# Recognition of a DUF6626 family protein by a nanobody

The surface covered by this nanobody consists of a short loop and the helices around it, on a DUF6626 family protein from Spiribacter sp. SP10B. It presents acidic side chains and exposed backbone beside a patch of leucines and aromatic rings. Every structure and binding outcome described here is computed, and none is measured.

Target sequence: MEKEMAINFLDEVYTQLEQLDLVSSRREFCEQWLGRAEGYVRTLRFYRYQPSVDVLSVLANRLDHYARHFSKSDVVVQERLETLKGDCWRDIEQRSRLAWMRAEASRSRERRQGDDVETQYKESMNG

Starting nanobody: QVQLQESGGGLVQAGGSLRLSCAASGNLADFPYTGWYRQAPGKEREFVAAIGRKGLANYADSVKGRFTISRDNAKNTVYLQMNSLKPEDTAVYYCASDFGDYWGQGTQVTVSS

Backbone model:
Amino acid sequence: MEKEMAINFLDEVYTQLEQLDLVSSRREFCEQWLGRAEGYVRTLRFYRYQPSVDVLSVLANRLDHYARHFSKSDVVVQERLETLKGDCWRDIEQRSRLAWMRAEASRSRERRQGDDVETQYKESMNG
Amino acid sequence: QVQLQESGGGLVQAGGSLRLSCAASGNLADFPYTGWYRQAPGKEREFVAAIGRKGLANYADSVKGRFTISRDNAKNTVYLQMNSLKPEDTAVYYCASDFGDYWGQGTQVTVSS
């Protein structure tokens, strides 16, 4: 569902970066923009995993780097890069909000019943 | 590490032309953009032009129409053709890869009236 949108997002970012002459191959995208090995996006797609928060953070910082430099030469390019950067941070923020809500629900259940926890590590898998 | 070496600077009269070259010790294609910045005495270093690996060029407003950036991948070199030079173009010109992650030593351009 929303995890499928995150994989589509990475493909969209790649397409825009290629159009802007900022990447020349999917390997370069993975290695230089995501900080991961060439097969990373294929692996995410195969297992239906989301990219990890640290990958999205790396991507956001790379987008910011180039957006700042285009601000003096091509405002349209700057705006496109800023939009993609913003999408990275919105995803990260939403995950943080959901994690906080799960922790709150667990504390409420613990006060009533006195146990249980669990599972957030799956989204950082394969990073 | 990449080392960048500028050449082609010098003294020229207003209205004249110069062509700057930037040769690299590493592969310039490892960086999405390579370009030129300049710094006049007492001023901040400013963007002049940049070119991507596939040839997409960007220019500062102050040089549009007068300067042309180009690249020759076989020679691993980026060029800045500067036409219709003005005294205001007087500066040290720096080659930079990836918008200033790596810098050359600079080459002086002096435009006399």
């Amino acid at each position: 569902m929303e995890k499928e949108m995150a994989i589509n997002f990475l493909d969209e970012v790649y397409t825009q970066l290629e159009q802007l002459d900022l990447v020349s191959s999917r390997r370069e995208f993975c290695e230089q923009w995501l900080g991961r090995a060439e097969g990373y996006v294929r692996t995410l797609r195969f297992y239906r995993y989301q990219p990890s928060v640290d990958v999205l953070s790396v991507l956001a910082n790379r987008l910011d780097h180039y957006a700042r430099h285009f601000s003096k030469s091509d405002v349209v390019v700057q705006e496109r890069l800023e939009t993609l950067k913003g999408d990275c941070w919105r995803d990260i923020e939403q995950r943080s909000r959901l994690a906080w809500m799960r922790a709150e629900a667990s504390r409420s259940r613990e006060r009533r019943q006195g146990d249980d926890v669990e599972t957030q590590y799956k989204e950082s898998m394969n990073g | 590490q990449v080392q960048l070496q500028e050449s082609g600077g010098g003294l020229v009269q207003a209205g004249g032309s110069l062509r700057l070259s930037c040769a690299a010790s590493g592969n310039l294609a490892d960086f999405p953009y390579t370009g030129w910045y300049r710094q006049a005495p007492g001023k901040e270093r400013e963007f002049v032009a940049a070119i991507g690996r596939k040839g997409l060029a960007n220019y500062a407003d102050s040089v549009k129409g007068r300067f042309t950036i180009s690249r020759d991948n076989a020679k691993n070199t980026v060029y800045l053709q500067m036409n219709s030079l003005k005294p205001e173009d007087t500066a040290v010109y720096y080659c930079a890869s990836d918008f200033g992650d790596y810098w050359g030593q600079g080459t002086q351009v002096t435009v006399s009236s």

Numbering runs sequentially along each chain, with no antibody scheme applied. At the start, the binder's CDR2 lies along the target's Leu20, Asp21 and Leu22 and reaches Glu18 and Glu28. CDR3 meets the target helix bearing Tyr66, His69 and Phe70, and Tyr33 of CDR1 spans the two regions. Each mutant is made from, and compared with, the best design so far, called the incumbent.

## CDR2 and the loop around the target's Asp21

The first mutant combines R53L in CDR2 with F99I in CDR3 and is disfavored by the calculation. In the incumbent, Arg53 forms a salt bridge with the target's Glu28 and a hydrogen bond to its Leu22 backbone, neither of which a leucine side chain can make. The mutant has no reliable pose, so the two substitutions cannot be judged separately.

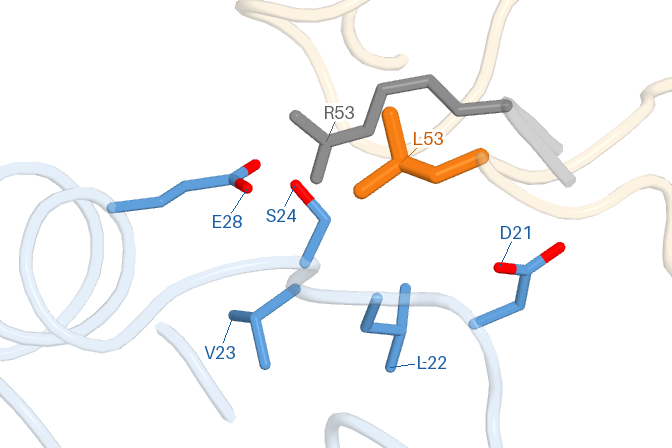
R53L beside the target's Leu22 and Glu28, with the old side chain in gray, the new one in orange and target residues in blue. Throughout, dashed lines are the polar contacts of just the one model drawn; the text follows the consensus of the predictions, so the two can differ.

R53W alone is predicted to diminish binding. The model cannot place this mutant with confidence, but tryptophan has no charge to offer the target's Glu28, which suggests that the starting interface relies on the arginine's polar contacts.

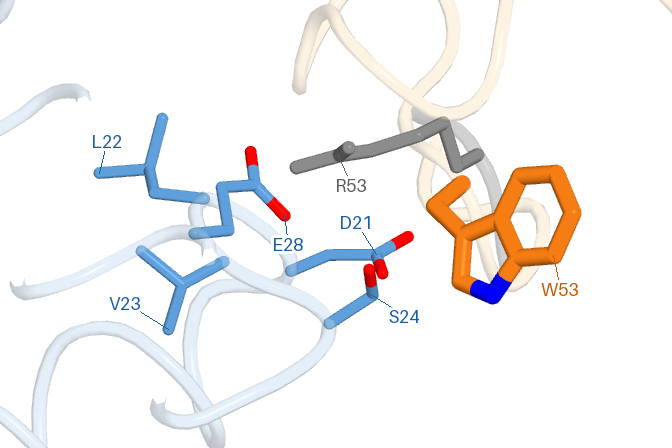
R53W near the target's Asp21, Ser24 and Glu28.

G52L in CDR2, paired with F99N, comes out behind in the prediction. The binder's Gly52 only grazes the target's Asp21, whereas its Phe99 rests against target residues Tyr66, His69 and Phe70. Leucine may crowd the loop, and asparagine may cover the rings poorly, though no dependable structure shows either effect.

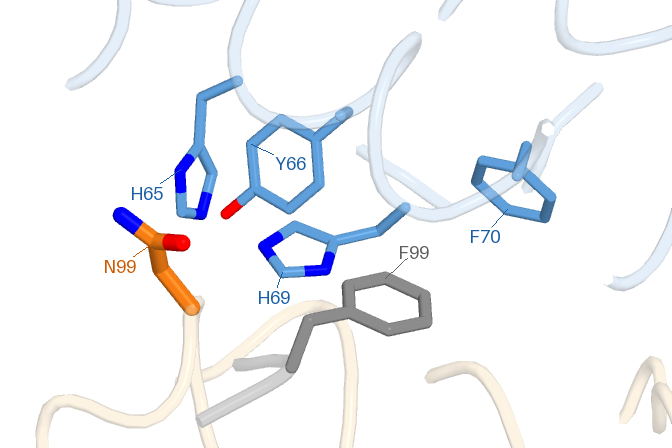
F99N, laid onto the incumbent's pose, by the target's Tyr66, His69 and Phe70.

With Y33Q in CDR1 and R53Y, the nanobody is a poorer predicted binder. Its Tyr33 normally hydrogen-bonds to the backbone of the target's Leu20 while touching Asp21, Leu22 and Phe70. The mutant gives up both that ring and the arginine's charge, and either loss could account for its uncertain placement.

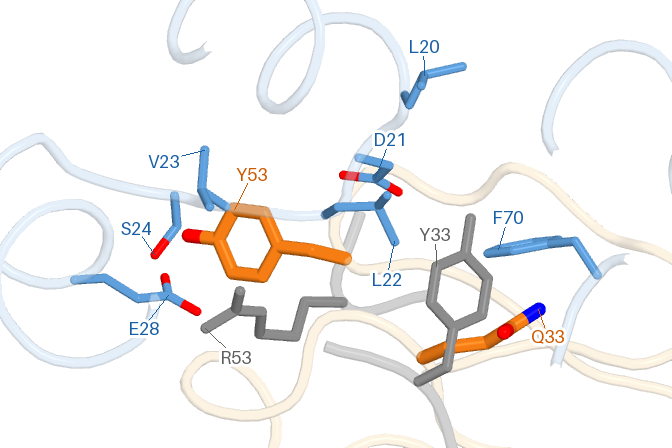
R53Y and Y33Q with the target's Leu20, Leu22, Glu28 and Phe70.

L56R, in CDR2, is predicted to boost binding and is carried forward. Arginine keeps the leucine's contact with the target's Leu20, adds packing and a backbone hydrogen bond at Asp21, and forms a salt bridge with Asp74. Its long hydrocarbon stem and charged tip seem suited to a nonpolar spot bordered by acids.

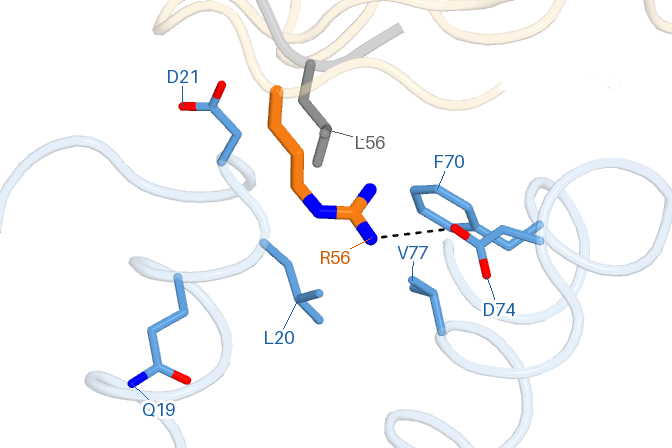
L56R among the target's Leu20, Asp21 and Asp74.

## CDR3 and the aromatic helix

The calculation strongly disfavors Y33I combined with D98Y in CDR3. The binder's Asp98 now only brushes the target's Tyr66, so the well-connected Tyr33 has more to lose: isoleucine offers neither its ring nor its hydroxyl. No convincing complex emerges, however, and the added bulk at position 98 may also matter.

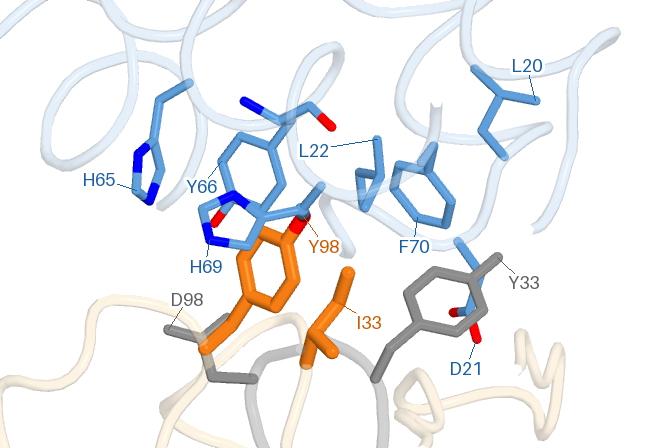
Y33I and D98Y facing the target's Leu20, Leu22, Tyr66 and Phe70.

F99I alone is predicted to be harmless but no improvement, and the incumbent stays. Phenylalanine touches the target's Tyr66, His69 and Phe70, while isoleucine touches His65, Tyr66 and His69. At this stage the two hydrophobic footprints appear roughly equivalent.

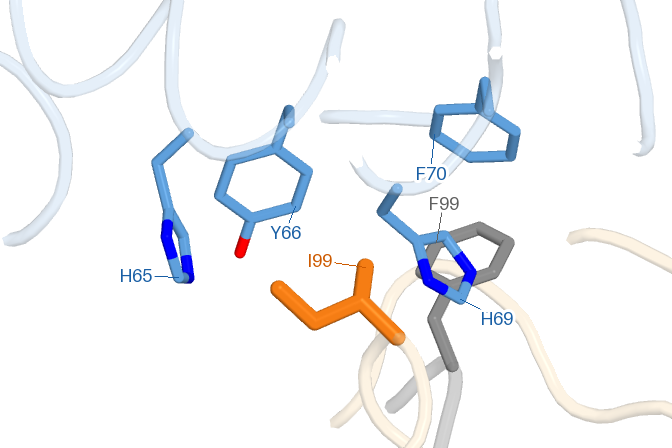
F99I against the target's His65, Tyr66, His69 and Phe70.

A mutant carrying A29S, N58S, F99I and D101E comes out ahead in the prediction, and all four substitutions are kept. In CDR2, Ser58 replaces the asparagine's glancing contacts with a hydrogen bond and packing at the target's Asp74. Binder Ile99 again covers the helix, and binder Arg53 gains contact with the target's Ser24. Positions 29 in CDR1 and 101 in CDR3 make no persistent contact before or after. Ser58 is a plausible source of the gain, but no mutant isolates it.

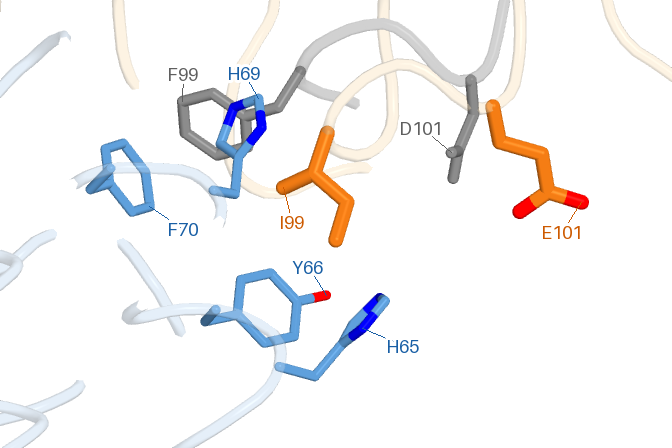
F99I and D101E, shown with the target's His65, Tyr66, His69 and Phe70.

## CDR1 and its neighbors across the site

P32N, in CDR1, is predicted to be harmful. Asparagine retains the proline's contact with the target's Leu22 and adds a hydrogen bond to Tyr66, but the binder's Arg53 loses its bond to the Leu22 backbone. Removing the rigid proline may alter how the neighboring loops sit.

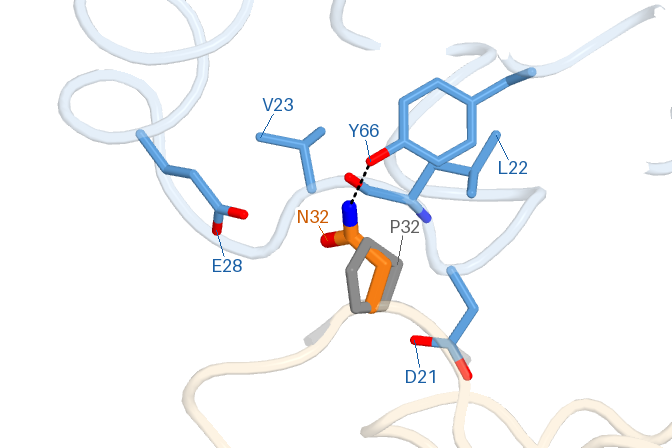
P32N near the target's Leu22, Glu28 and Tyr66.

D98N, which removes a charge from CDR3, gives a poorer predicted binder. Asn98 hydrogen-bonds to the target's Tyr66 and, through its backbone, to His65, while binder Glu101 gains a salt bridge with target Arg62. Elsewhere the binder lets go: its Lys54 loses a salt bridge with target Glu18, its Tyr33 leaves target Asp21, and its framework Phe47 moves from target Ser73 to His69. The gains near CDR3 seem to cost more than they return.

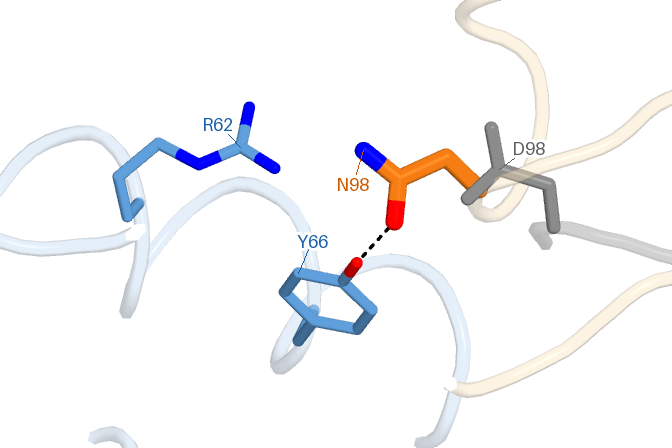
D98N beside the target's Arg62 and Tyr66.

Together, Y33G, K54L, S58Y and I99T, spread over all three CDRs, are predicted to diminish binding sharply. They remove the binder's Tyr33 ring, the lysine charge that pairs with the target's Glu18, the serine bonded to its Asp74, and some hydrophobic cover on its helix. The bound arrangement is unresolved, and no single substitution can be blamed.

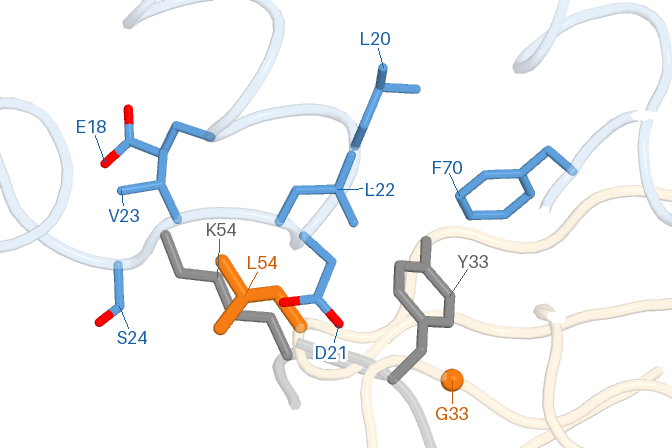
K54L and Y33G with the target's Glu18, Asp21, Leu22 and Phe70.

P32N with R53W is favored by the calculation and becomes the incumbent. The binder's Asn32 now hydrogen-bonds to the target's Glu28, the arginine's former partner. Binder Trp53 lies against the target's Ser24 and makes a backbone hydrogen bond to Asp21. Binder Tyr33 trades the target's Leu20 and Asp21 for Tyr66 and His69, hydrogen-bonding to the histidine, while framework Phe47 leaves target Ser73.

Each substitution was disfavored alone, although R53W was tested on an earlier incumbent. A reasonable inference is that they cooperate, with asparagine taking over the target's Glu28 once the arginine has gone.

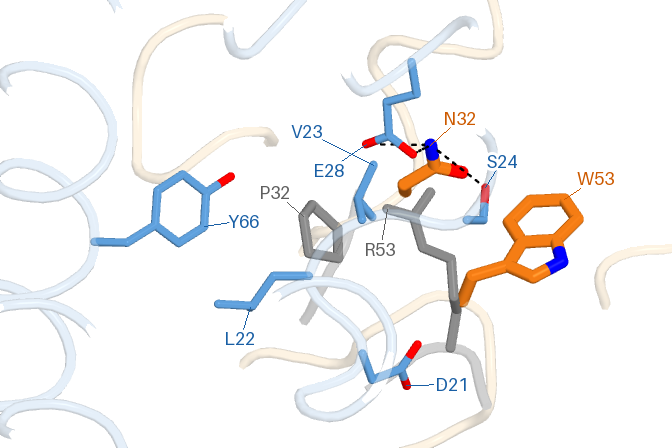
R53W and P32N around the target's Asp21, Ser24 and Glu28.

## The surface around the target's Leu20 and Phe70

The CDR2 pair R56I and S58Y is predicted to be helpful, and both are retained. Ile56 gives up the salt bridge with the target's Asp74 and the contact with Leu20, but keeps its hold on Asp21. Tyr58 hydrogen-bonds to the target's Leu20 backbone and leans on Phe70, which the serine by now only skimmed. Framework Phe47 regains target Ser73, and binder Asp98 loses contacts with target His65 and Tyr66. The new tyrosine may help by claiming the backbone site that the binder's Tyr33 vacated.

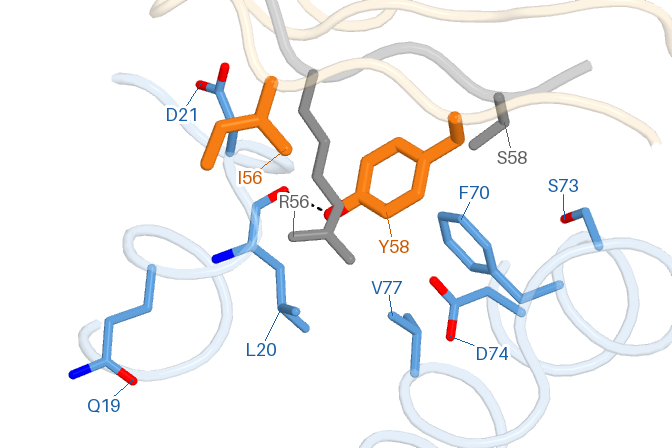
R56I and S58Y by the target's Leu20, Asp21, Phe70 and Asp74.

I99F, which restores the original CDR3 residue, comes out far behind in the prediction. Phenylalanine keeps the target's Tyr66 and His69 but exchanges His65 for Leu22, and the binder's Tyr33 loses target Tyr66 and Phe70. The two residues were about equivalent earlier, so the likely difficulty is that the larger ring now competes with Tyr33 in its new setting.

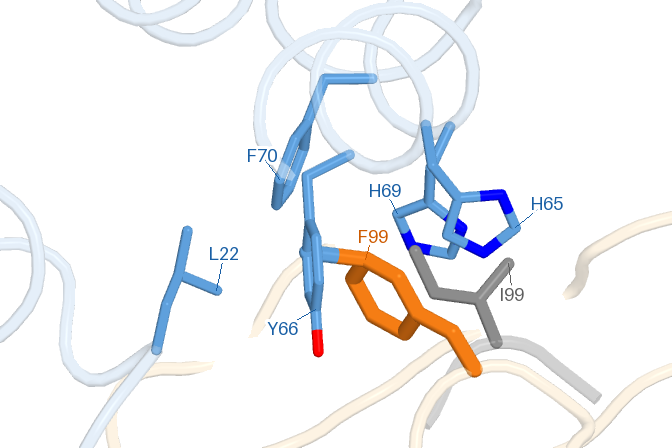
I99F among the target's Leu22, His65, Tyr66 and His69.

## The polar rim and the aromatic center

N32T leaves predicted binding about the same, and Asn32 stays. Both side chains touch and hydrogen-bond to the target's Glu28. Threonine lacks the bond to the target's Ser24 but contacts Val23, suggesting that either small polar residue can serve here.

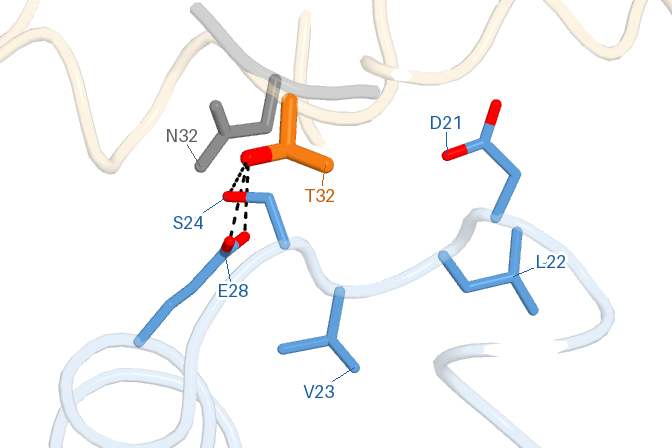
N32T next to the target's Val23, Ser24 and Glu28.

Returning four positions to their starting residues, through N32P, W53R, I56L and Y58N, yields a much poorer predicted binder. Arg53 recovers its bonds to the target's Leu22 and Glu28. However, binder position 58 exchanges the target's Leu20 and Phe70 for Ser73, and binder Tyr33 loses target Tyr66 and His69. The restored salt bridge apparently cannot make up for these aromatic contacts.

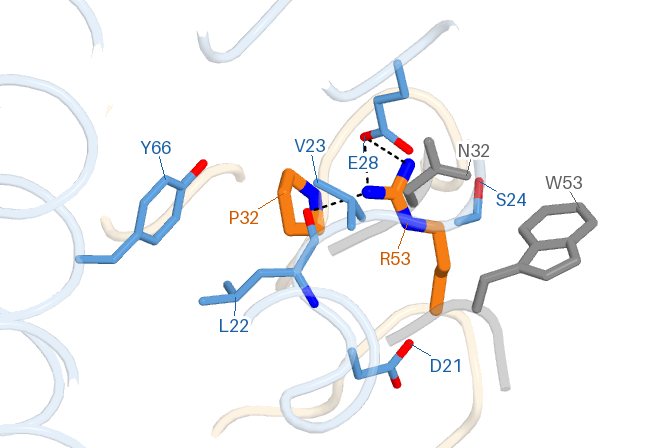
W53R and N32P with the target's Leu22, Glu28 and Tyr66.

The combination of Y33S, G55N, I56T and I99L is heavily disfavored by the calculation. Serine is too short to reproduce the reach of the binder's Tyr33, and the changes at 55 and 56 may disturb the CDR2 backbone bonded to the target's Asp21. Without a trustworthy pose, these explanations and the effect of leucine remain open.

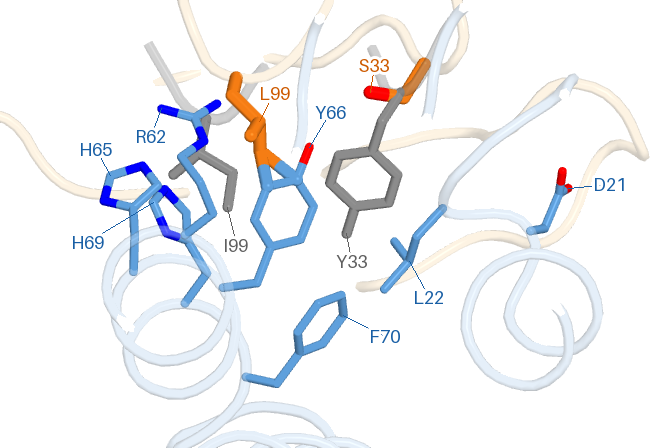
I99L and Y33S opposite the target's Leu22, Tyr66, His69 and Phe70.

D30G in CDR1, together with Y58F, is predicted to diminish binding. Phe58 still meets the target's Phe70 but has no hydroxyl for the Leu20 backbone. The binder's Asp30 had only a marginal contact with target Gln32, and glycine makes no lasting one. The missing hydrogen bond is the simpler explanation, though a more flexible CDR1 could contribute.

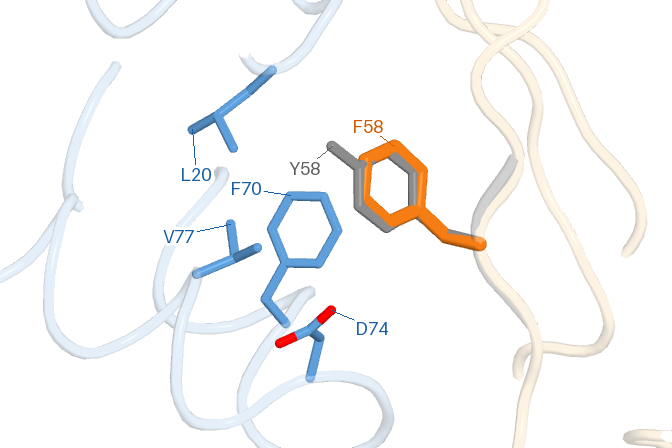
Y58F beside the target's Leu20 and Phe70.

Y33D with I99N is predicted to be very harmful. Both substitutions put short polar side chains where the incumbent covers the target's Tyr66 and His69 with a ring and a hydrocarbon branch. The model settles on no clear complex, plausibly because this patch offers them little in return for shedding water.

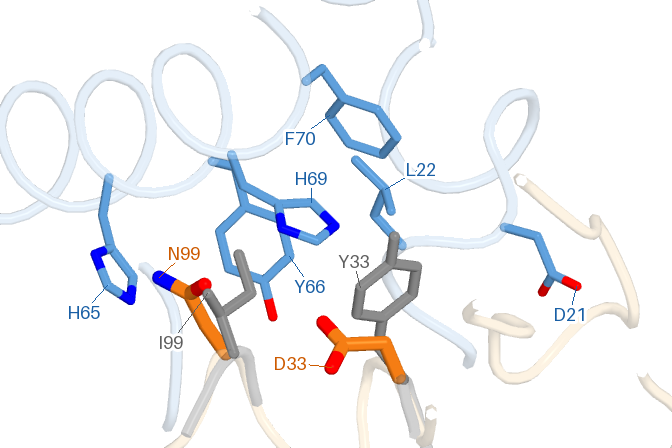
Y33D and I99N, laid onto the incumbent's pose, by the target's Leu22, Tyr66, His69 and Phe70.

## The interface as a whole

The best design overall is the incumbent established by R56I and S58Y. It differs from the start by A29S, P32N, R53W, L56I, N58Y, F99I and D101E, and is a far better predicted binder, with a confidently modelled interface.

Final nanobody: QVQLQESGGGLVQAGGSLRLSCAASGNLSDFNYTGWYRQAPGKEREFVAAIGWKGIAYYADSVKGRFTISRDNAKNTVYLQMNSLKPEDTAVYYCASDIGEYWGQGTQVTVSS

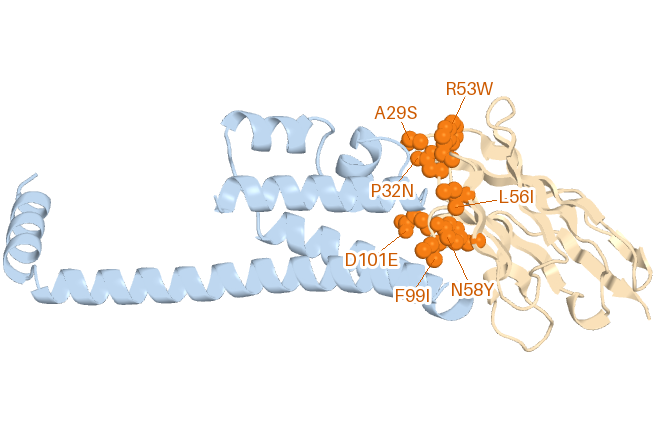
The final complex, with the target in pale blue, the binder in pale orange and the side chains that differ from the start as orange spheres.

The predictions favor a binder that covers the target's aromatic helix while holding its Asp21 through backbone hydrogen bonds from binder positions 53 to 56. Tyrosine at binder position 33 spans the target's Leu22, Tyr66, His69 and Phe70. A second tyrosine at 58 supplies a ring for target Phe70 and a hydroxyl for the Leu20 backbone, with isoleucine nearby at 56. Isoleucine also suits position 99, against the target's His65, Tyr66 and His69. At the rim, the preference is for asparagine or threonine at 32, bonded to target Glu28 and accompanied by tryptophan at 53. Aspartate is preferred to asparagine at 98, where it finally pairs with the target's Arg62 and Tyr66.

The predictions argue against phenylalanine at 99 once the binder's Tyr33 lies against the target's Tyr66, and against introducing Asn32 or Trp53 without the other. Every mutant that replaces the binder's Tyr33, Gly52 or Gly55, or makes position 99 polar, is also disfavored. Those changes occur only alongside others, so their individual costs are uncertain, but they are best avoided.